Substitutions in a minibinder against a Lactobacillaceae monooxygenase

The target is a monooxygenase from Lactobacillaceae: MLTKISLTFGSRQILQSIIDKYPERHFKLMQATTHTRKLALFDLSGKDTIFQSPVKLTTLDSTLDAQLNGMFYYQSFQVNGDRQKLLYNTLQKVLTEPADMNGGYMLSVDNKAEATTLVLLTAWADFEALTAWKESETFTSLKNFTSMGSDNSYYDEIYKPIF

The starting binder is: NIKKEMKKIVEALMDFTYSQMEYYEELVNNDDVDDGIKEISLEILDFLQGIYTFLFQYRIQYL

Computed backbone of the complex, before any changes:
């Protein structure tokens, strides 16, 4: 189980130069599927970030088999304090339920904000497996937290591996 | 609602910043572009990476 995960964004050349500079690190170069050819570089080494401009994530819980292989589904949730415990318990339950995922993590975003942003990061063999999960009763329980409003924020992205 | 308006502005800035990264990457990869311009373009790409990541963090943490 990784205790921390980090990612950064950039052009292909910038991200490739980072990969080349730190060959000992376990990087995953990923491509966003919903917004043109935006790239993200995930550091899955379990070490402190070496990125100049990182998104830093701290692991709160994970699946038993926490290998992040395949496509990533990145979901970021922010809810008011009254709903924070319910969100946490819902995400924790998602990680314990049977699914065709290749690993999953509940993470907190490292920041100084008053409200904690929670991330659910899951891996899938292909788009078909992810689509089937998004039609499941498990995912339906998450929909209570995905509505956009003054009290809630939600962001998601599907990432494809590049090699 | 100020939060909703800020979300739209930040998302537009993210899209613009990324399109600028694509533009300068194309310059770096163009054999007809002067080497001095390519060097400057790499510095601009590094700067744009920082801006994009800041906007992303702001979007997911505050909006």

All structures and outcomes here come from comparing computer predictions, and none from measurement.

Binder F56, in helix 2, rests against target F9, V55, Y74 and Y155, and the backbone of terminal L63 hydrogen-bonds to target S153. Does F56->I + L63->K tighten or loosen the modelled complex? It loosens it greatly, so the starting design remains the baseline, the best design so far. The mutant cannot be placed reliably on the target. Losing the aromatic ring is a plausible cause, though the substitutions are not tested separately.

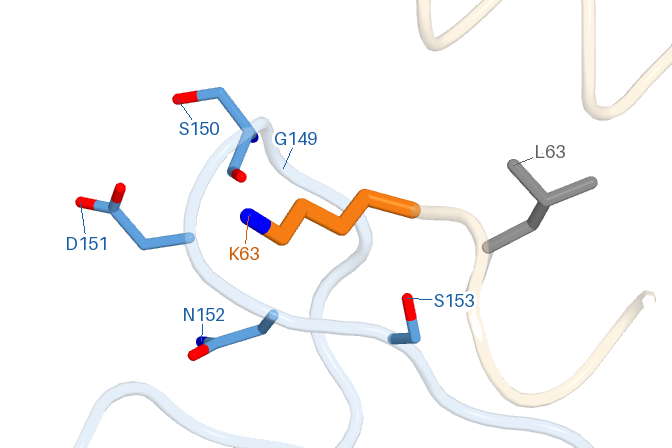
L63->K laid onto the earlier pose, with the old side chain gray, the new one orange and target G149 through S153 blue. Throughout, dashed lines are the polar contacts of just the one model drawn; the text follows the consensus of the predictions, so the two can differ.

Is L45->I, where helix 2 meets target I14, good or bad news for binding? Good news: predicted binding rises, and this mutant becomes the baseline. Isoleucine still meets I14, and its branching may fit there better, although binder K7 and E25 stop packing against target M148 and S11, respectively.

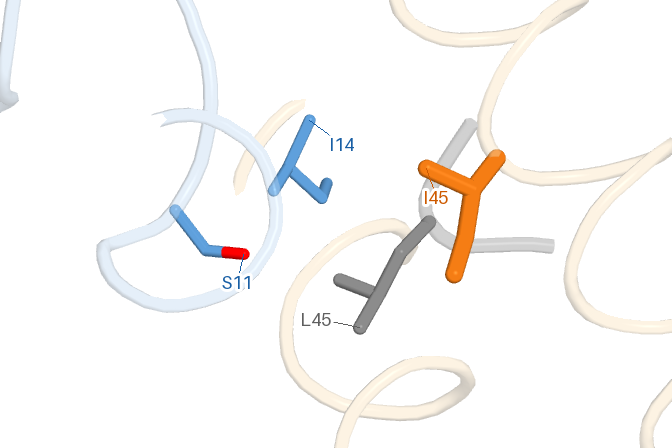
L45->I beside target S11 and I14.

In helix 1, binder E25 hydrogen-bonds to target S11 and to the backbone of Q13, which it also leans against. If E25->D were built, would it beat the baseline? Most likely, yes: it is predicted to bind better and is carried forward. Aspartate keeps the S11 bond and nestles against S11, Q13 and I14, suggesting that a shorter acid fits more snugly.

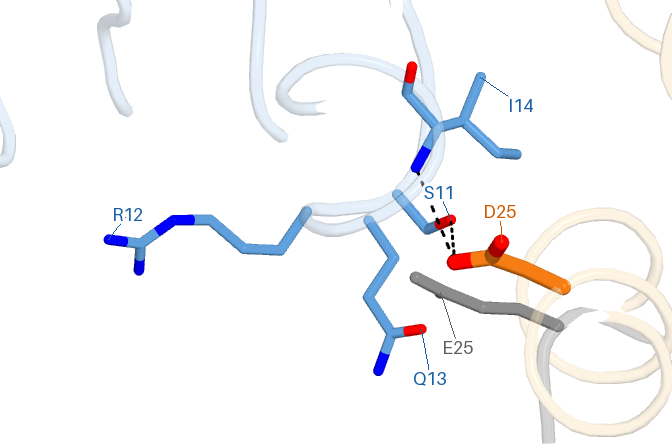
E25->D with target S11, R12, Q13 and I14.

Binder Y18, in helix 1, lies against target G10 and K38 and hydrogen-bonds to the backbone of G10 and L39. How does Y18->F stack up against the baseline? Behind it in predicted binding. The ring still touches G10 and K38, but the hydrogen bonds disappear with the hydroxyl, probably explaining the drop. Binder M21 also leaves target G10, and binder F56 leaves target Y74.

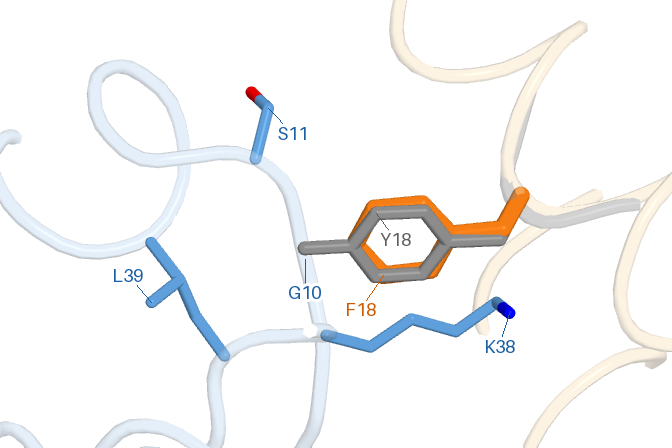
Y18->F among target G10, S11, K38 and L39.

Does R59->A, where helix 2 rests against target Y155, tighten or loosen the modelled complex? It loosens it considerably. Alanine makes no lasting contact, and binder F56 and I60 lose target Y74 and S76, respectively. The long arginine may both cover the tyrosine ring and steady the neighbouring packing.

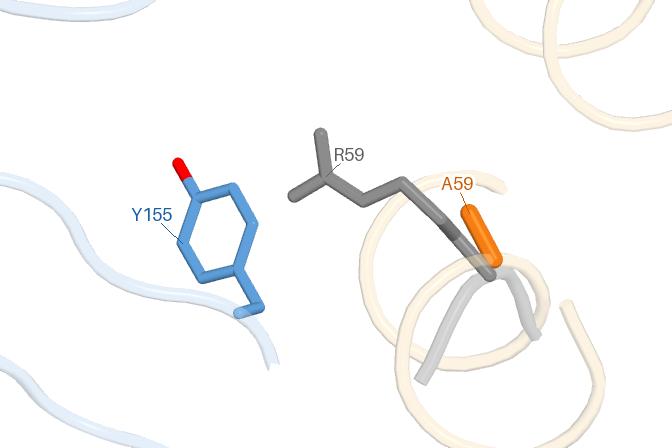
R59->A next to target Y155.

Binder D25 hydrogen-bonds to target S11 and touches Q13 and I14. Is D25->Y good or bad news? Bad news: predicted binding suffers. Tyrosine reaches Q13 and I14 but gives up S11, and a new contact between binder M21 and target I14 apparently cannot make up for that polar link.

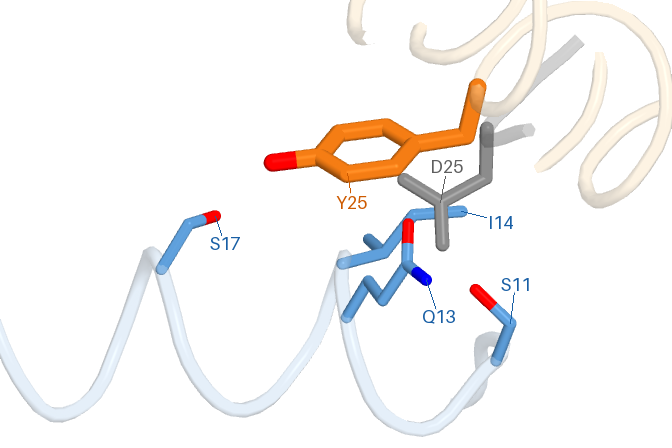
D25->Y with target S11, Q13, I14 and S17.

Would Y18->P, replacing the tyrosine bonded to the target backbone at G10 and L39, beat the baseline if built? Probably not; it is predicted to fall far short. Proline touches target R37 and K38 without those bonds, and binder E22 gains a salt bridge to R37. Besides lacking the hydroxyl, proline may distort helix 1, since it has no backbone amide hydrogen to donate.

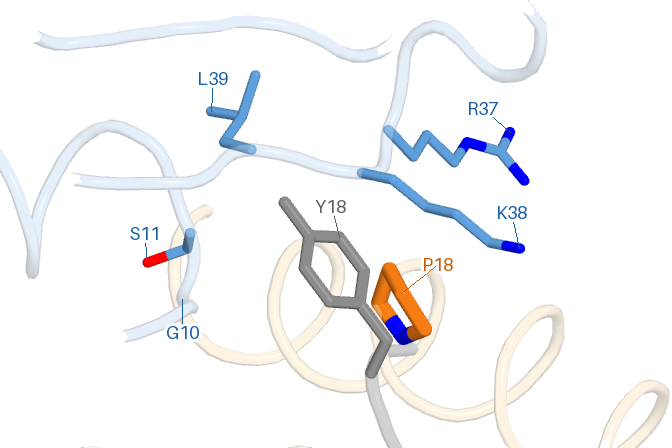
Y18->P near target G10, R37, K38 and L39.

How does Y18->W, at the same tyrosine beside target G10, K38 and L39, compare with the baseline? Far behind in predicted binding. Tryptophan spreads over target F9, G10, K38 and L39 but makes no hydrogen bond, while binder M21, D25 and F56 each lose some packing. Extra surface seems a poor exchange for a well-placed hydroxyl.

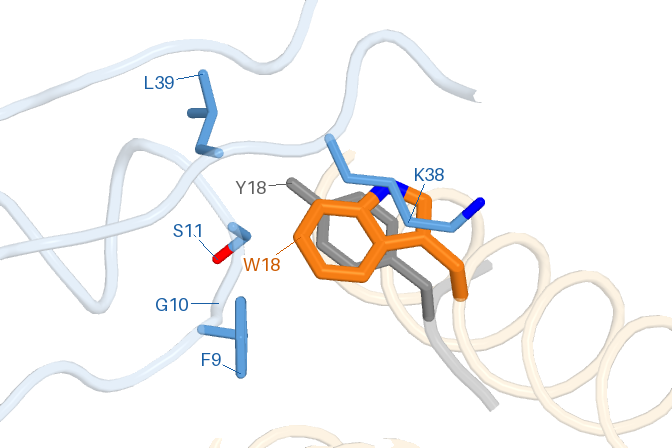
Y18->W among target F9, G10, K38 and L39.

Binder D25 bonds to target S11, and both it and binder I45 touch target I14. Does D25->E + I45->E tighten or loosen the modelled complex? It loosens it sharply, even though both glutamates hydrogen-bond to S11. Glutamate has already fared worse than aspartate at 25, and a second acid nearby, against hydrophobic I14, may add repulsion and the cost of burying a charge.

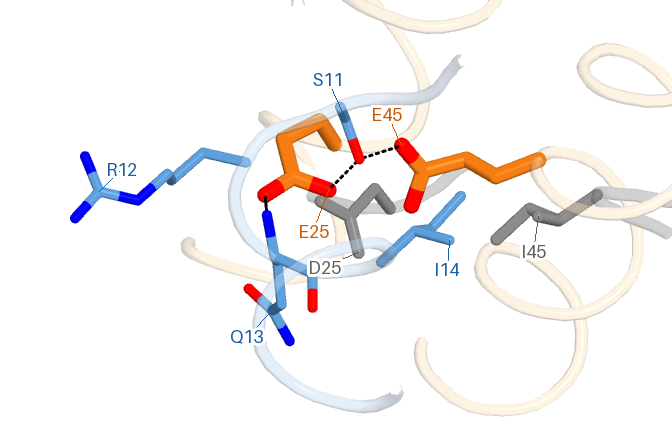
D25->E + I45->E around target S11, R12, Q13 and I14.

Binder K3, early in helix 1, hydrogen-bonds to the target backbone at G149 and S150. Is K3->G good or bad news? Bad news: binding is expected to weaken. Glycine has no steady hold on that loop, and its flexibility may also fray the helix.

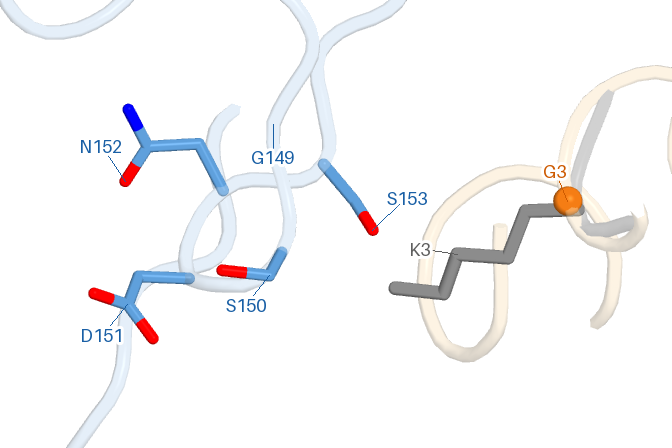
K3->G beside the target stretch from G149 to S153.

Binder I45 sits against target I14, and binder R59 against target Y155. Would I45->M + R59->Y outdo the baseline if built? Probably not; its predicted binding falls short. Both new residues keep those partners, but binder D25 loses target I14, F56 loses target Y74, and G50 loses its bond to target S53. The new shapes may shift the binder's seating, though neither can be blamed alone.

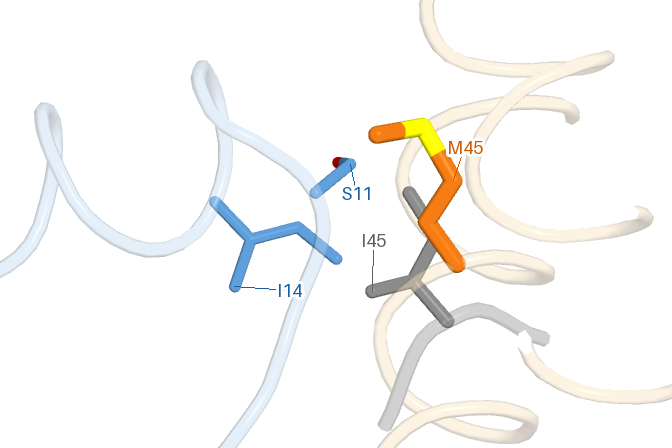
I45->M with target S11 and I14.

Binder K3 bonds to target G149 and S150, and binder D25 to target S11. How does K3->T + D25->R stack up? Far behind the baseline in the prediction. Threonine lets go of the loop, and arginine touches target Q13 and I14 without bonding to S11. The losses toward opposite ends of helix 1 probably add up.

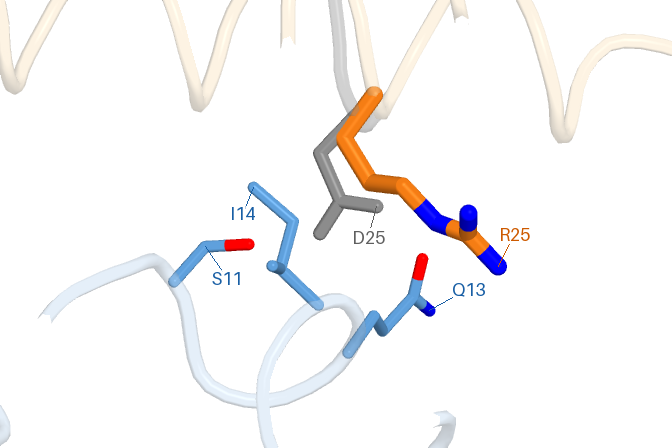
D25->R with target S11, Q13 and I14.

Does R59->D, replacing the arginine against target Y155, tighten or loosen the modelled complex? It loosens it. Aspartate finds no stable partner, binder F56 loses target Y74, and binder I60 loses target S76 and S153. Like alanine, it seems too short, though the contacts do not explain why alanine fares worse.

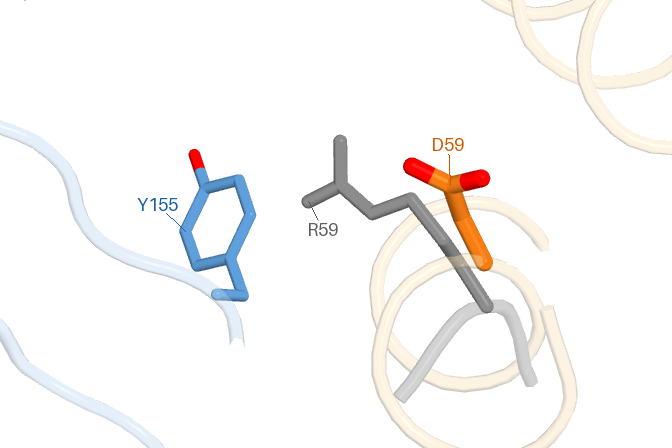
R59->D next to target Y155.

Binder D25 bonds to target S11, while T53 in helix 2 presses against target S53 and bonds to its backbone. Is D25->Y + T53->S good or bad news? Bad news: predicted binding drops steeply. Tyrosine again loses S11, and the binder's new serine keeps its hydrogen bond but not the packing. Since D25->Y alone costs less, threonine's methyl group probably contributes.

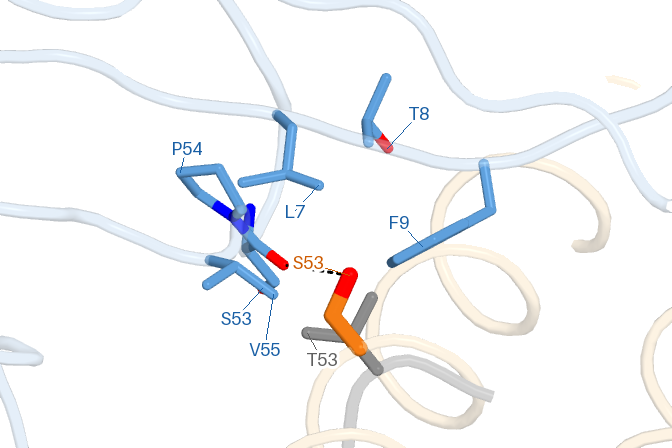
Binder T53->S near target F9, S53, P54 and V55.

Binder K3 reaches the target backbone at G149 and S150, and binder F56 sits among target F9, V55, Y74 and Y155. Assuming K3->T + F56->M were built, would it beat the baseline? Probably not; it is expected to bind far more weakly. Threonine again has no lasting partner, methionine keeps only target F9, and binder I60 loses target S76 and S153. A slender, flexible chain probably cannot fill this largely aromatic patch as a ring does, although the loss of the lysine may share the blame.

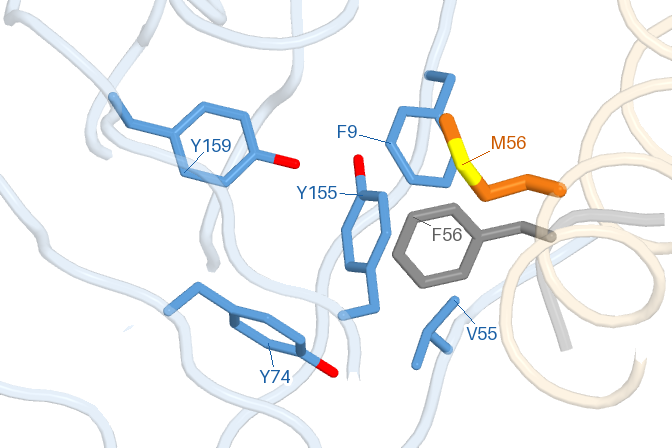
F56->M among target F9, V55, Y74, Y155 and Y159.

Binder N29, in helix 1, touches and hydrogen-bonds to target Q13, while Q57 in helix 2 lies against target V55. How does N29->Q + Q57->I stack up against the baseline? Ahead of it in predicted binding, and both substitutions are carried forward. Glutamine touches Q13 without the bond, isoleucine only grazes target V55 and N111, and binder K3 gains a bond to the backbone of target N152. Meanwhile binder D25 loses target Q13, and binder I60 its bond to target S153. These contacts do not clearly explain the gain, and neither substitution is isolated.

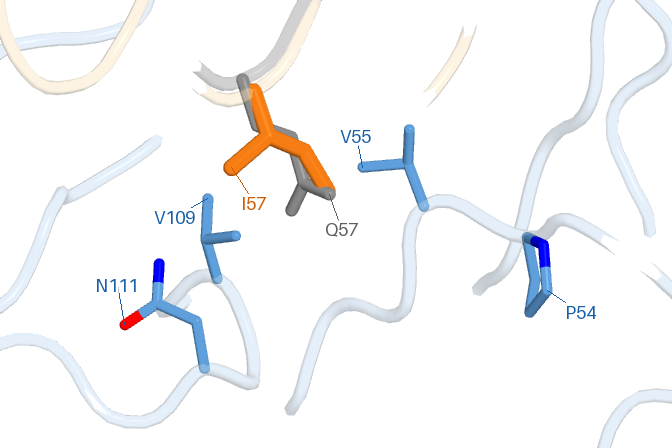
Q57->I near target P54, V55, V109 and N111.

Near the end of helix 2, binder Q61 hydrogen-bonds to target N111 and touches A113. Does Q61->M tighten or loosen the modelled complex? It loosens it. Methionine lies against N111, and its backbone bonds to target Q78. Binder Y18 and E22 pick up target R37, while binder D25 and Y52 lose target I14 and K38, respectively. A nonpolar side chain may be a poor match for the polar surroundings of N111.

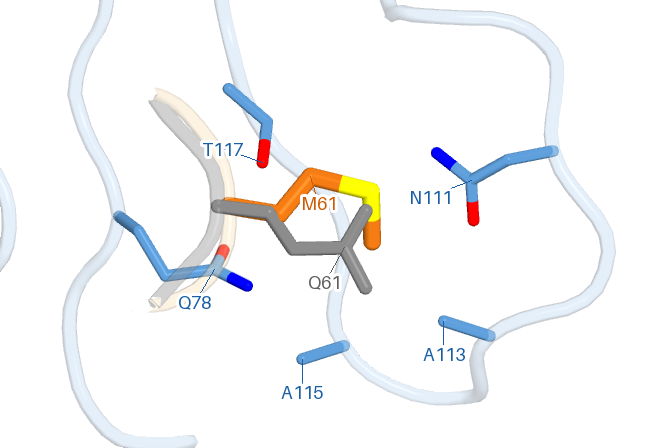
Q61->M with target Q78, N111, A113 and T117.

Is Q61->R, at the same glutamine beside target N111 and A113, good or bad news? It is neutral news: predicted binding is about the same, and the baseline keeps glutamine. Arginine rests against N111 without a hydrogen bond. That bond therefore seems dispensable, and a long polar side chain may be enough here.

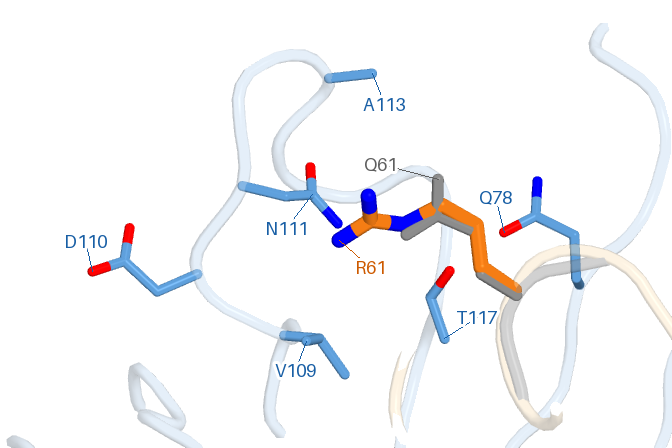
Q61->R with target Q78, V109, D110, N111 and A113.

In helix 2, binder R59 and I60 both touch target Y155, and I60 also meets target S76. If R59->Y + I60->F were built, would it beat the baseline? Probably not; its predicted binding falls far short. Tyrosine settles on no target residue, and phenylalanine keeps Y155 but loses S76. Two adjacent rings may be too bulky to sit well here, though their separate effects are unknown.

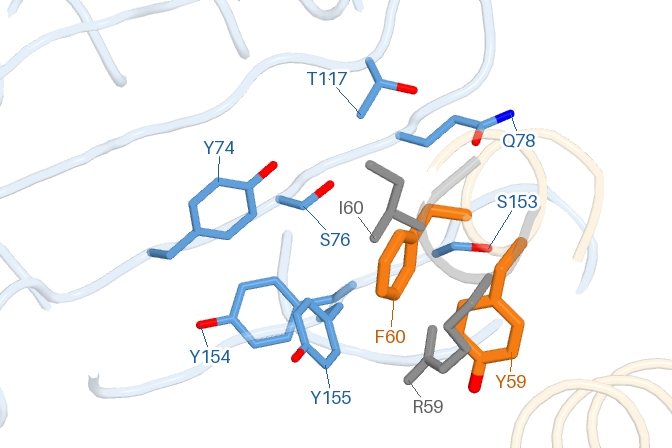
R59->Y + I60->F near target Y74, S76, Y154 and Y155.

The best design overall carries E25->D + N29->Q + L45->I + Q57->I. It is predicted to bind far better than the starting design, with a confidently modelled interface. Its sequence is: NIKKEMKKIVEALMDFTYSQMEYYDELVQNDDVDDGIKEISLEIIDFLQGIYTFLFIYRIQYL

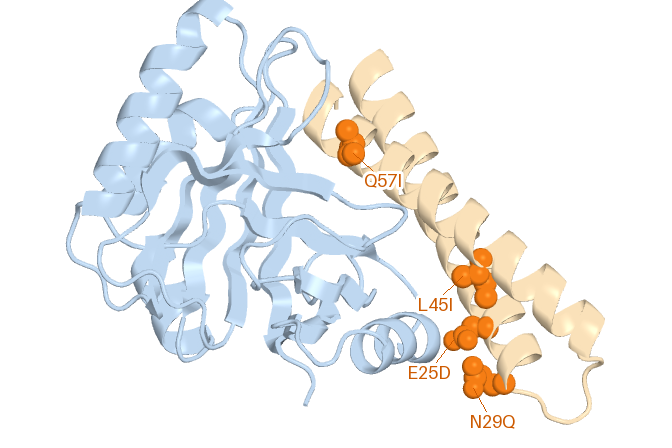
The whole final complex, with the target pale blue, the binder pale orange and the side chains that differ from the start as orange spheres.

What does this target want from a binder? Along helix 1, the predictions favor well-placed polar groups: tyrosine at 18 to bond to the backbone of target G10 and L39, a short acid at 25 to bond to target S11, and lysine at 3 to reach the target loop from G149 to N152. Along helix 2, they favor close packing: isoleucine at 45 against target I14, threonine at 53 against target S53, and phenylalanine at 56 among target F9, V55, Y74 and Y155. Arginine at 59 and isoleucine at 60 complete the cover over target Y155. Glutamine at 29 and isoleucine at 57 are favored as a pair, and position 61 accepts glutamine or arginine more readily than methionine.

The predictions disfavor phenylalanine, tryptophan or proline at 18, bulky residues that give up the S11 bond at 25, glycine at 3, and short side chains at 59. On the weaker evidence of paired substitutions, they also argue against an acid at 45, serine at 53, losing the ring at 56, and placing rings side by side at 59 and 60.